# Reshaping a nanobody against a bacterial endonuclease

The target is an endonuclease from Chitinophagaceae, or possibly one domain of it.

Target sequence: MYLVYVLYSDVGGCHYVGYTSNLPERMISHNEKGKGWTARWRPWRIIHTKEFSDKLEAMRYECWLKTGAGRDFIKQIVH

The binder is a nanobody (VHH) of 126 residues.

Starting sequence: QVQLQESGGGLVQAGGSLRLSCAASGSTSRFVLTGWYRQAPGKEREFVAGIDLLGSTYYADSVKGRFTISRDNAKNTVYLQMNSLKPEDTAVYYCAVDRQLDSIWAVRSGSNVDYWGQGTQVTVSS

Computed backbone of the complex, before any changes:
Amino acid sequence: MYLVYVLYSDVGGCHYVGYTSNLPERMISHNEKGKGWTARWRPWRIIHTKEFSDKLEAMRYECWLKTGAGRDFIKQIVH
Amino acid sequence: QVQLQESGGGLVQAGGSLRLSCAASGSTSRFVLTGWYRQAPGKEREFVAGIDLLGSTYYADSVKGRFTISRDNAKNTVYLQMNSLKPEDTAVYYCAVDRQLDSIWAVRSGSNVDYWGQGTQVTVSS
């Protein structure tokens, strides 16, 4: 099972799109232990998730969320 | 195969406090959002508070500053501390779990909820 997720930072006014087969471990990385640019904008909140059994479908959905249409969708659900 | 058990409801005078508990059992590893809803007689069920897997919290405007949601992961239990209670808080309170989140707006309606508890009555007398 693969989960595509969208995080939002109220501090940064920005979002992050990813996917994982281990959501609890990945969320610890984003909100506690990771050192990437997402650490700069903590805390994050979960605003959207979608579950897939097929990895390729999860990757396609993640890619769509990173397009202009996906960004418009994300803007609609943040508020 | 998830069971949610609420406790902590009861009768309290206005200005008083109660703490609700929601203990989860079964297959709990994929909870994205856990929260509380309430339903007063003659009214629709409404969102009260939620906590996501990252620990971020959400509150209805009517309870902000008075209610606090928290989680104890070791016990698979979510708590709602209700302070400065008003007669308007009188309702049946339901624990709820989402395993997937379409949008935060679906949380307000409860349309994403995968599992509901049976409810616990909170009555606030004037």

The site centres on the target's strand from Arg45 to Glu51, flanked by a helix bearing Leu23, Pro24 and Met27 and by the chain's end, Ile77 to His79. Numbering is sequential along each chain and follows no antibody scheme.

All structures and outcomes here are computed, with no experiment behind them. Each variant is built on the current lead and compared with it, beginning with the starting design.

## 1. Ile104Pro

Ile104Pro, in CDR3, sends computed binding sharply down. The isoleucine only grazes target Ile47, Ile77 and Val78, and the variant has no reliable pose. Such light contacts hardly explain the drop; proline's restricted backbone may not suit the loop in this sequence.

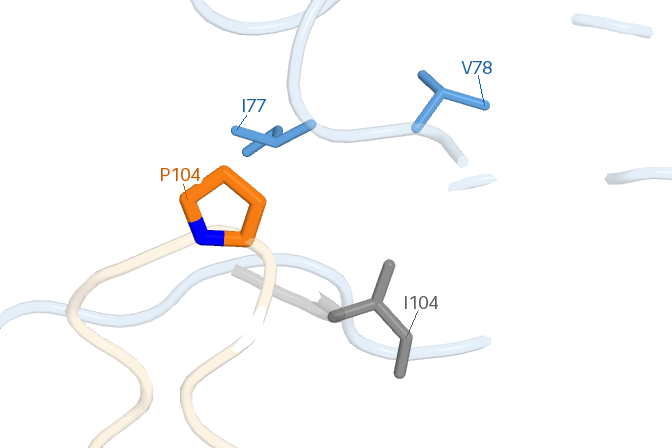
Ile104Pro near target Ile77 and Val78, with the old side chain gray, the new one orange and target residues blue. Here and below, any dashes link polar atoms that lie close in one sampled model; some don't hold up in repeat predictions, and the text doesn't count them.

## 2. Ser29Leu, Leu54Phe, Tyr58Trp, Leu101Pro

This variant ranks far lower, and the prediction cannot place it with confidence. In the current lead, Leu54 nestles among target Met27, Asn31 and Trp44 to Ile46, where phenylalanine may be too bulky. Leu101 forms a backbone hydrogen bond with target Thr49, and proline has no amide hydrogen to offer. Both are suspects, but neither is isolated.

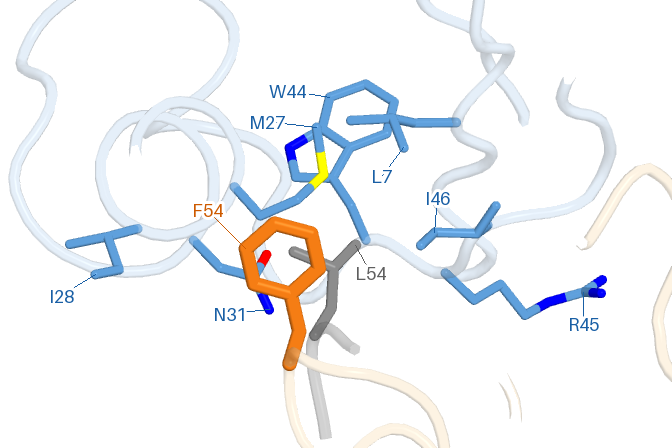
Leu54Phe, laid onto the earlier pose, among target Met27, Asn31 and Trp44 to Ile46.

## 3. Leu101Ile, Ile104Pro

Together these replacements are expected to hurt, and the pose is again uncertain. The loss is plain but smaller than with Ile104Pro alone. Isoleucine at 101, where leucine lies against target Ile46 and Ile47, may therefore soften the cost of the proline.

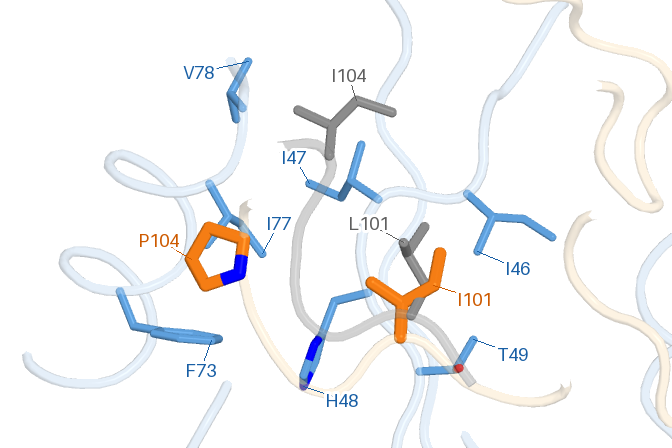
Leu101Ile and Ile104Pro beside target Ile46 to Thr49, Ile77 and Val78.

## 4. Ser29Arg, Gln100Asn, Leu101Ile, Asp102Thr

This variant scores above the starting design and becomes the current lead. Asn100 hydrogen-bonds to target Thr49, whereas glutamine bonded to the backbone of Glu51. Ile101 keeps leucine's backbone bonds and extends its packing to target His48, while Thr102 retains a backbone bond to that histidine. Arg29, like serine, only brushes target Pro24.

Elsewhere, binder Tyr58 gains a bond to the target's Ile46 backbone and Leu54 reaches target Leu7, though Val32 and Leu53 lose some packing. A closer fit along the strand may explain the gain, which belongs to the set as a whole.

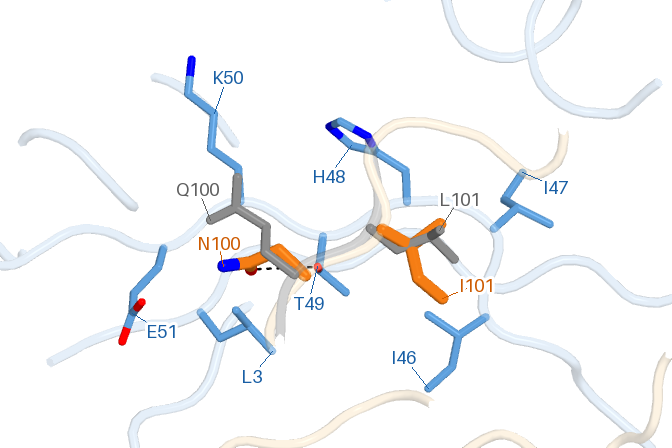
Leu101Ile and Gln100Asn along target Ile46 to Glu51.

## 5. Asp52Thr, Leu53Ile, Ile101Val, Ile104Tyr

Computed binding falls steeply, leaving no dependable pose. In CDR2, Asp52 hydrogen-bonds to the backbone of target Ile46, which threonine may not reproduce. Valine also shortens the side chain covering target Ile46 to His48, and tyrosine adds bulk at 104. Any of these could contribute.

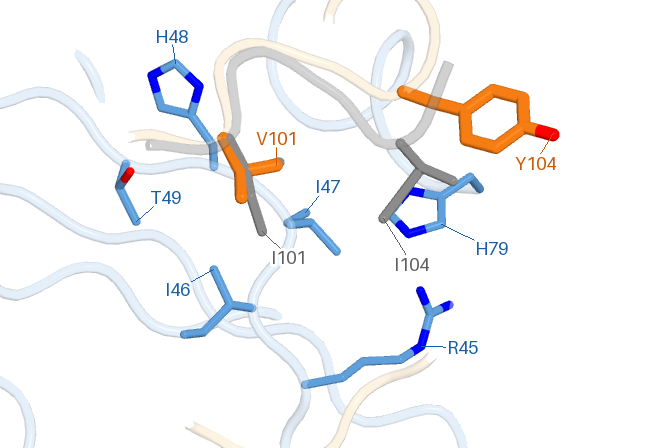
Ile101Val and Ile104Tyr near target Arg45 to Thr49 and His79.

## 6. Phe31Leu, Val32Asn, Asp52Leu, Ile104Leu

The variant scores far below the current lead, with an unresolved binding mode. Binder Phe31 and Ile104 have little or no target contact to lose. Likelier causes are that leucine cannot make the side-chain hydrogen bond of Asp52, and that polar asparagine replaces a valine resting on target Thr49.

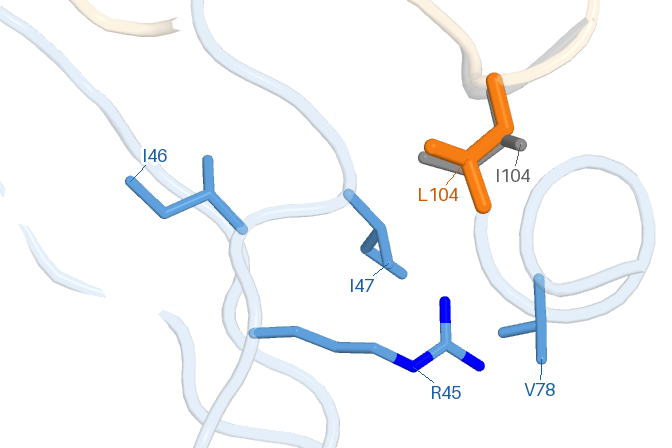
Ile104Leu, laid onto the earlier pose, near target Arg45 to Ile47 and Val78.

## 7. Arg30Lys, Asp52Met, Leu53Ile, Trp105Tyr

These replacements are expected to hurt badly, and no trustworthy complex emerges. Lysine keeps the positive charge near target Glu51, isoleucine stays hydrophobic near Leu23 and Met27, and tyrosine keeps a ring near His79. Methionine is the least conservative change and removes the carboxylate at 52, a suggestive but unproven cause.

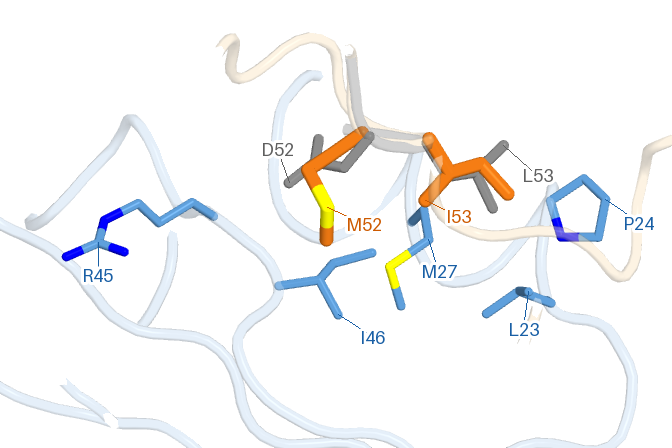
Asp52Met and Leu53Ile, laid onto the earlier pose, near target Leu23, Pro24, Met27 and Ile46.

## 8. Arg29Ser, Leu53Gln

This pair ranks much lower and cannot be positioned reliably. Ser29 merely restores the starting residue at the rim of the site. Suspicion falls more on Gln53, which puts a polar amide where leucine covers the target's hydrophobic Leu23 and Met27.

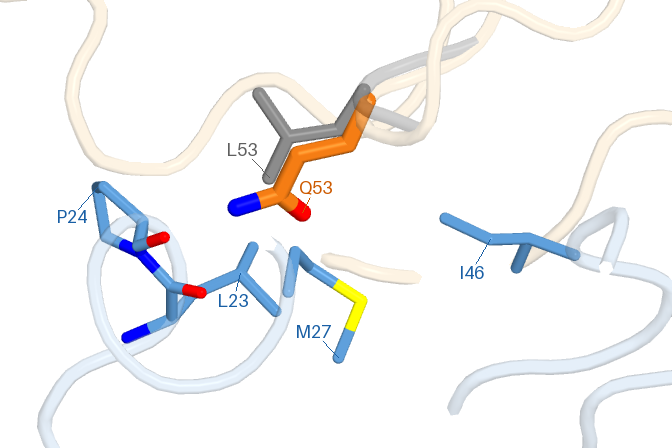
Leu53Gln, laid onto the earlier pose, facing target Leu23, Pro24, Met27 and Ile46.

## 9. Arg29Lys, Arg30Met, Ser56Thr, Tyr58Ala

Computed binding goes down, and the pose is doubtful. Alanine removes the Tyr58 ring that lies on target Arg45, along with its bond to the Ile46 backbone. Methionine removes a positive charge near target Glu51, although Arg30 makes only faint contact in the current lead. The individual costs cannot be separated.

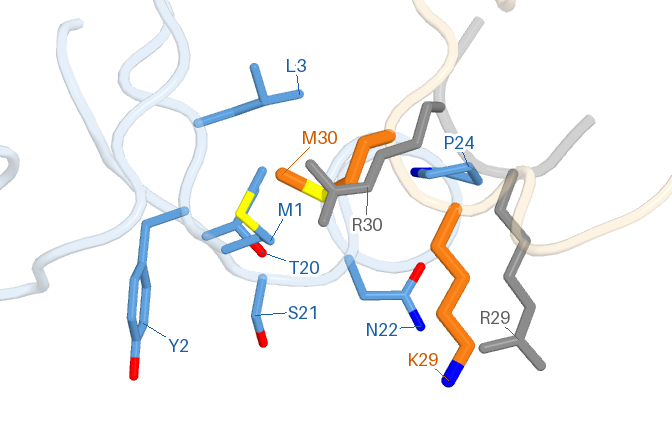
Arg30Met and Arg29Lys near target Met1 to Leu3, Asn22 and Pro24.

## 10. Asp98Leu, Trp105Ala

This pair is expected to help, and it becomes the current lead. Position 98 has no lasting target contact before or after, and alanine gives up most of tryptophan's packing on target His79. However, binder Ile104 gains a backbone-to-backbone bond with target Ile77, and Val32 returns to target Ile46. CDR3 may settle differently, through either replacement or both.

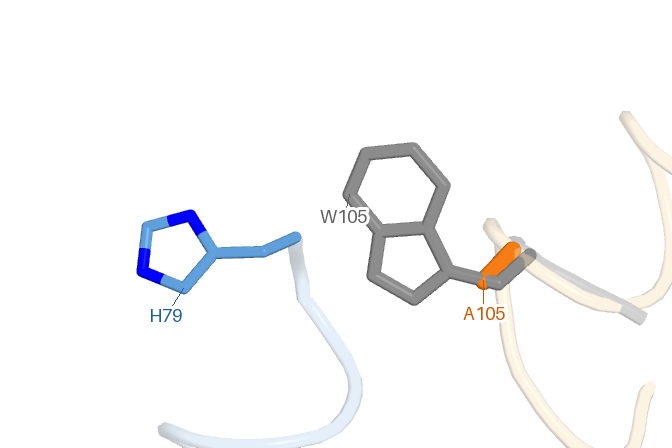
Trp105Ala beside target His79.

## 11. Leu54Ile, Ser56Ala, Arg99Pro, Ala105Pro

The variant ranks far lower, without a credible pose. Leu54 sits among target Leu7, Met27, Asn31 and Trp44 to Ile46, a hollow that isoleucine's earlier branching may fit poorly. Alanine cannot keep the bond from Ser56 to the target's Trp44 backbone. The prolines replace residues with little target contact but could distort CDR3, so the cause remains open.

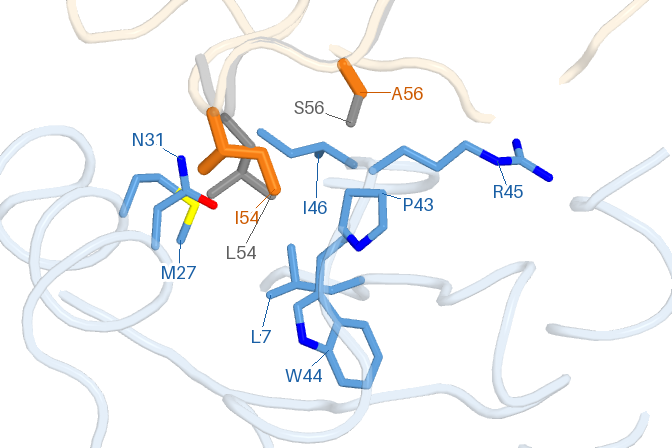
Leu54Ile and Ser56Ala, laid onto the earlier pose, near target Met27, Asn31, Trp44 and Arg45.

## 12. Asp52Asn, Leu53Ala, Ser56Gly, Ile101Leu

Computed binding drops heavily, and the placement is unreliable. Leu101 is a return to the starting residue, while the other replacements all alter CDR2. Asparagine removes the charge at 52, alanine shrinks the cover over target Leu23 and Met27, and glycine leaves no side chain against target Arg45. Their combined effect may loosen this loop's hold.

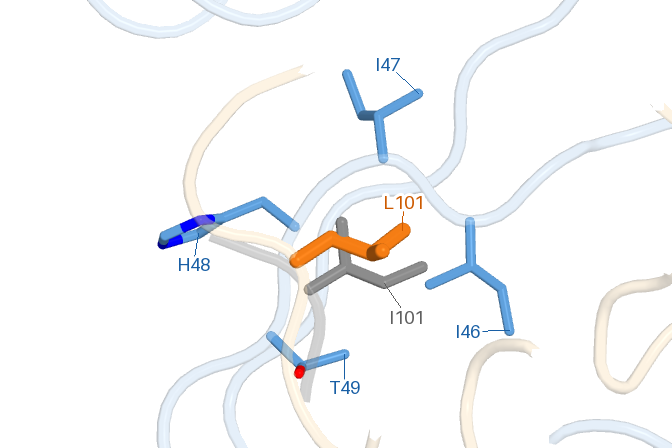
Ile101Leu, laid onto the earlier pose, along target Ile46 to Thr49.

## 13. Ile104Pro

This time Ile104Pro scores above the current lead and takes its place. Proline keeps the packing on target Ile47 but gives up the His79 contact and the backbone bond with Ile77. Binder Tyr58 also loses its bond to target Ile46, so the contacts do not explain the gain.

The same replacement is expected to hurt in variant 1, but positions 29, 98, 100 to 102 and 105 have since changed. Proline may stabilize a shape that the altered CDR3 now favors.

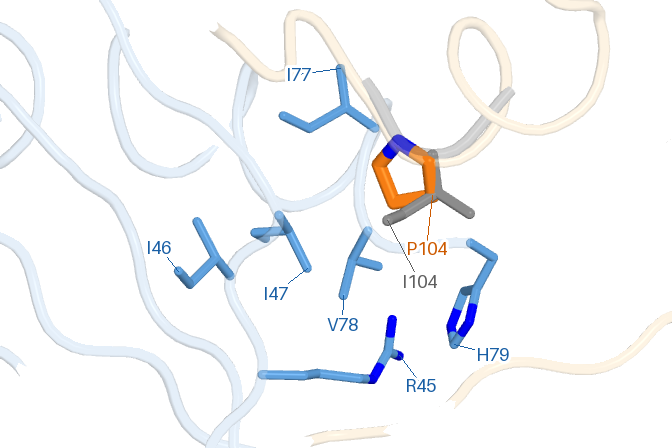
Ile104Pro near target Ile47, Ile77, Val78 and His79.

## 14. Asn112Gly

With Asn112Gly, computed binding stays about level, and the current lead is kept. Neither asparagine nor glycine makes sustained contact with the target from this CDR3 position, consistent with the lack of effect.

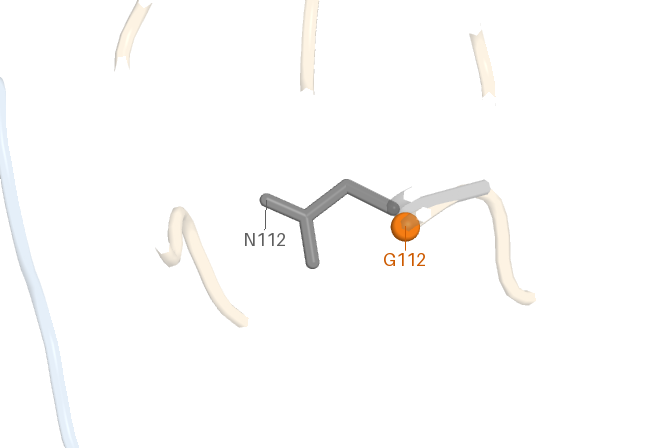
Asn112Gly, with no target residue close enough to draw.

## 15. Leu53Ile, Ser56Ala, Val107Ile, Asn112Gly

This variant ranks higher and is carried forward. Ile53 adds target Pro24 to the packing on Leu23 and Met27. Ala56 still rests on target Arg45 but loses serine's bond to the Trp44 backbone, while binder Tyr58 recovers its bond to target Ile46. Positions 107 and 112 have no stable target contact.

A better CDR2 fit is plausible, though unproven. Leu53Ile and Ser56Ala both appear in earlier low-ranking variants, a reminder that a poor combination does not condemn each member.

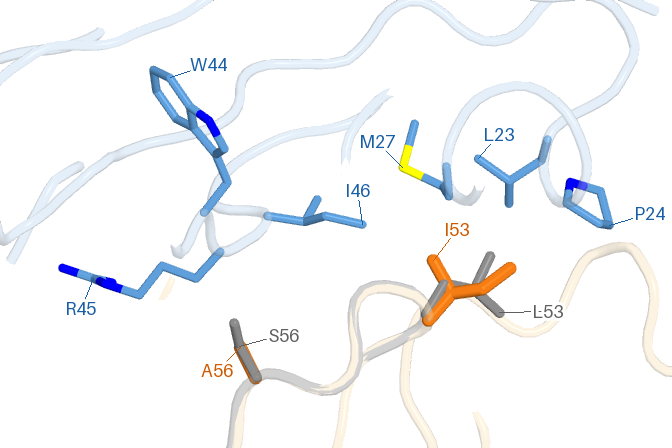
Leu53Ile and Ser56Ala near target Leu23, Pro24, Met27, Trp44 and Arg45.

## 16. Pro104Val

Pro104Val scores about the same as the current lead and is not adopted. Valine keeps the contact with target Ile47, adds Val78 and His79, and restores the backbone bond with Ile77. Binder Ile101 also gains a backbone bond to target His48. These extra contacts may simply offset the loss of proline's rigidity.

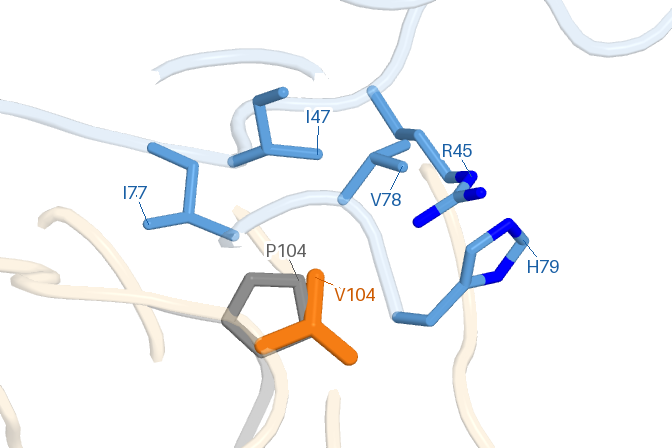
Pro104Val near target Ile47, Ile77, Val78 and His79.

## What this target wants from a binder

The best design is variant 15, which combines the replacements of variants 4, 10, 13 and 15. It ranks far higher than the start and has a confidently predicted interface.

Final sequence: QVQLQESGGGLVQAGGSLRLSCAASGSTRRFVLTGWYRQAPGKEREFVAGIDILGATYYADSVKGRFTISRDNAKNTVYLQMNSLKPEDTAVYYCAVLRNITSPAAIRSGSGVDYWGQGTQVTVSS

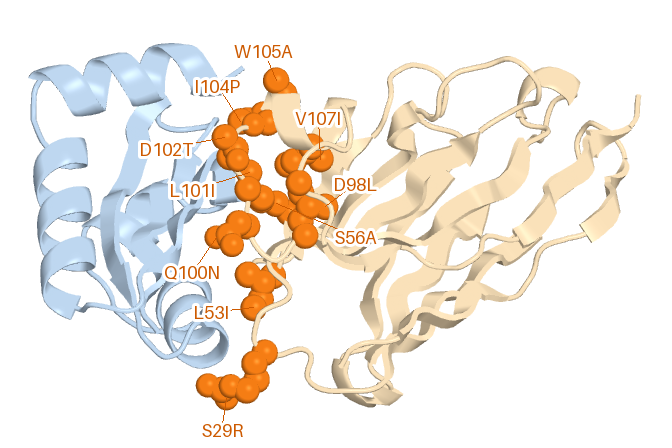
The final complex, with the target pale blue, the binder pale orange and side chains that differ from the start as orange spheres.

The predictions favor a CDR3 that runs along the target's strand. Hydrophobic Ile101 covers target Ile46 to His48 and pairs with the backbone of Thr49, flanked by polar Asn100 and Thr102. Once the loop is remodelled, proline or valine suits 104, and 105 needs no aromatic ring.

In CDR2, they favor aspartate at 52 and tyrosine at 58, both bonding to the backbone of target Ile46. Position 53 suits a branched hydrophobic residue against the target's helix, 54 a leucine in the neighbouring hollow, and 56 a small side chain against target Arg45. In CDR1, the final model has Arg29 hydrogen-bonding to target Asn22, Arg30 forming a salt bridge with Glu51, and Val32 packing on Ile46 and Thr49.

The predictions argue against replacing binder Asp52, Leu54 or Tyr58, making 53 polar or very small, and putting proline at 101. Each of those warnings rests on variants with several replacements, so they identify risks rather than proven causes.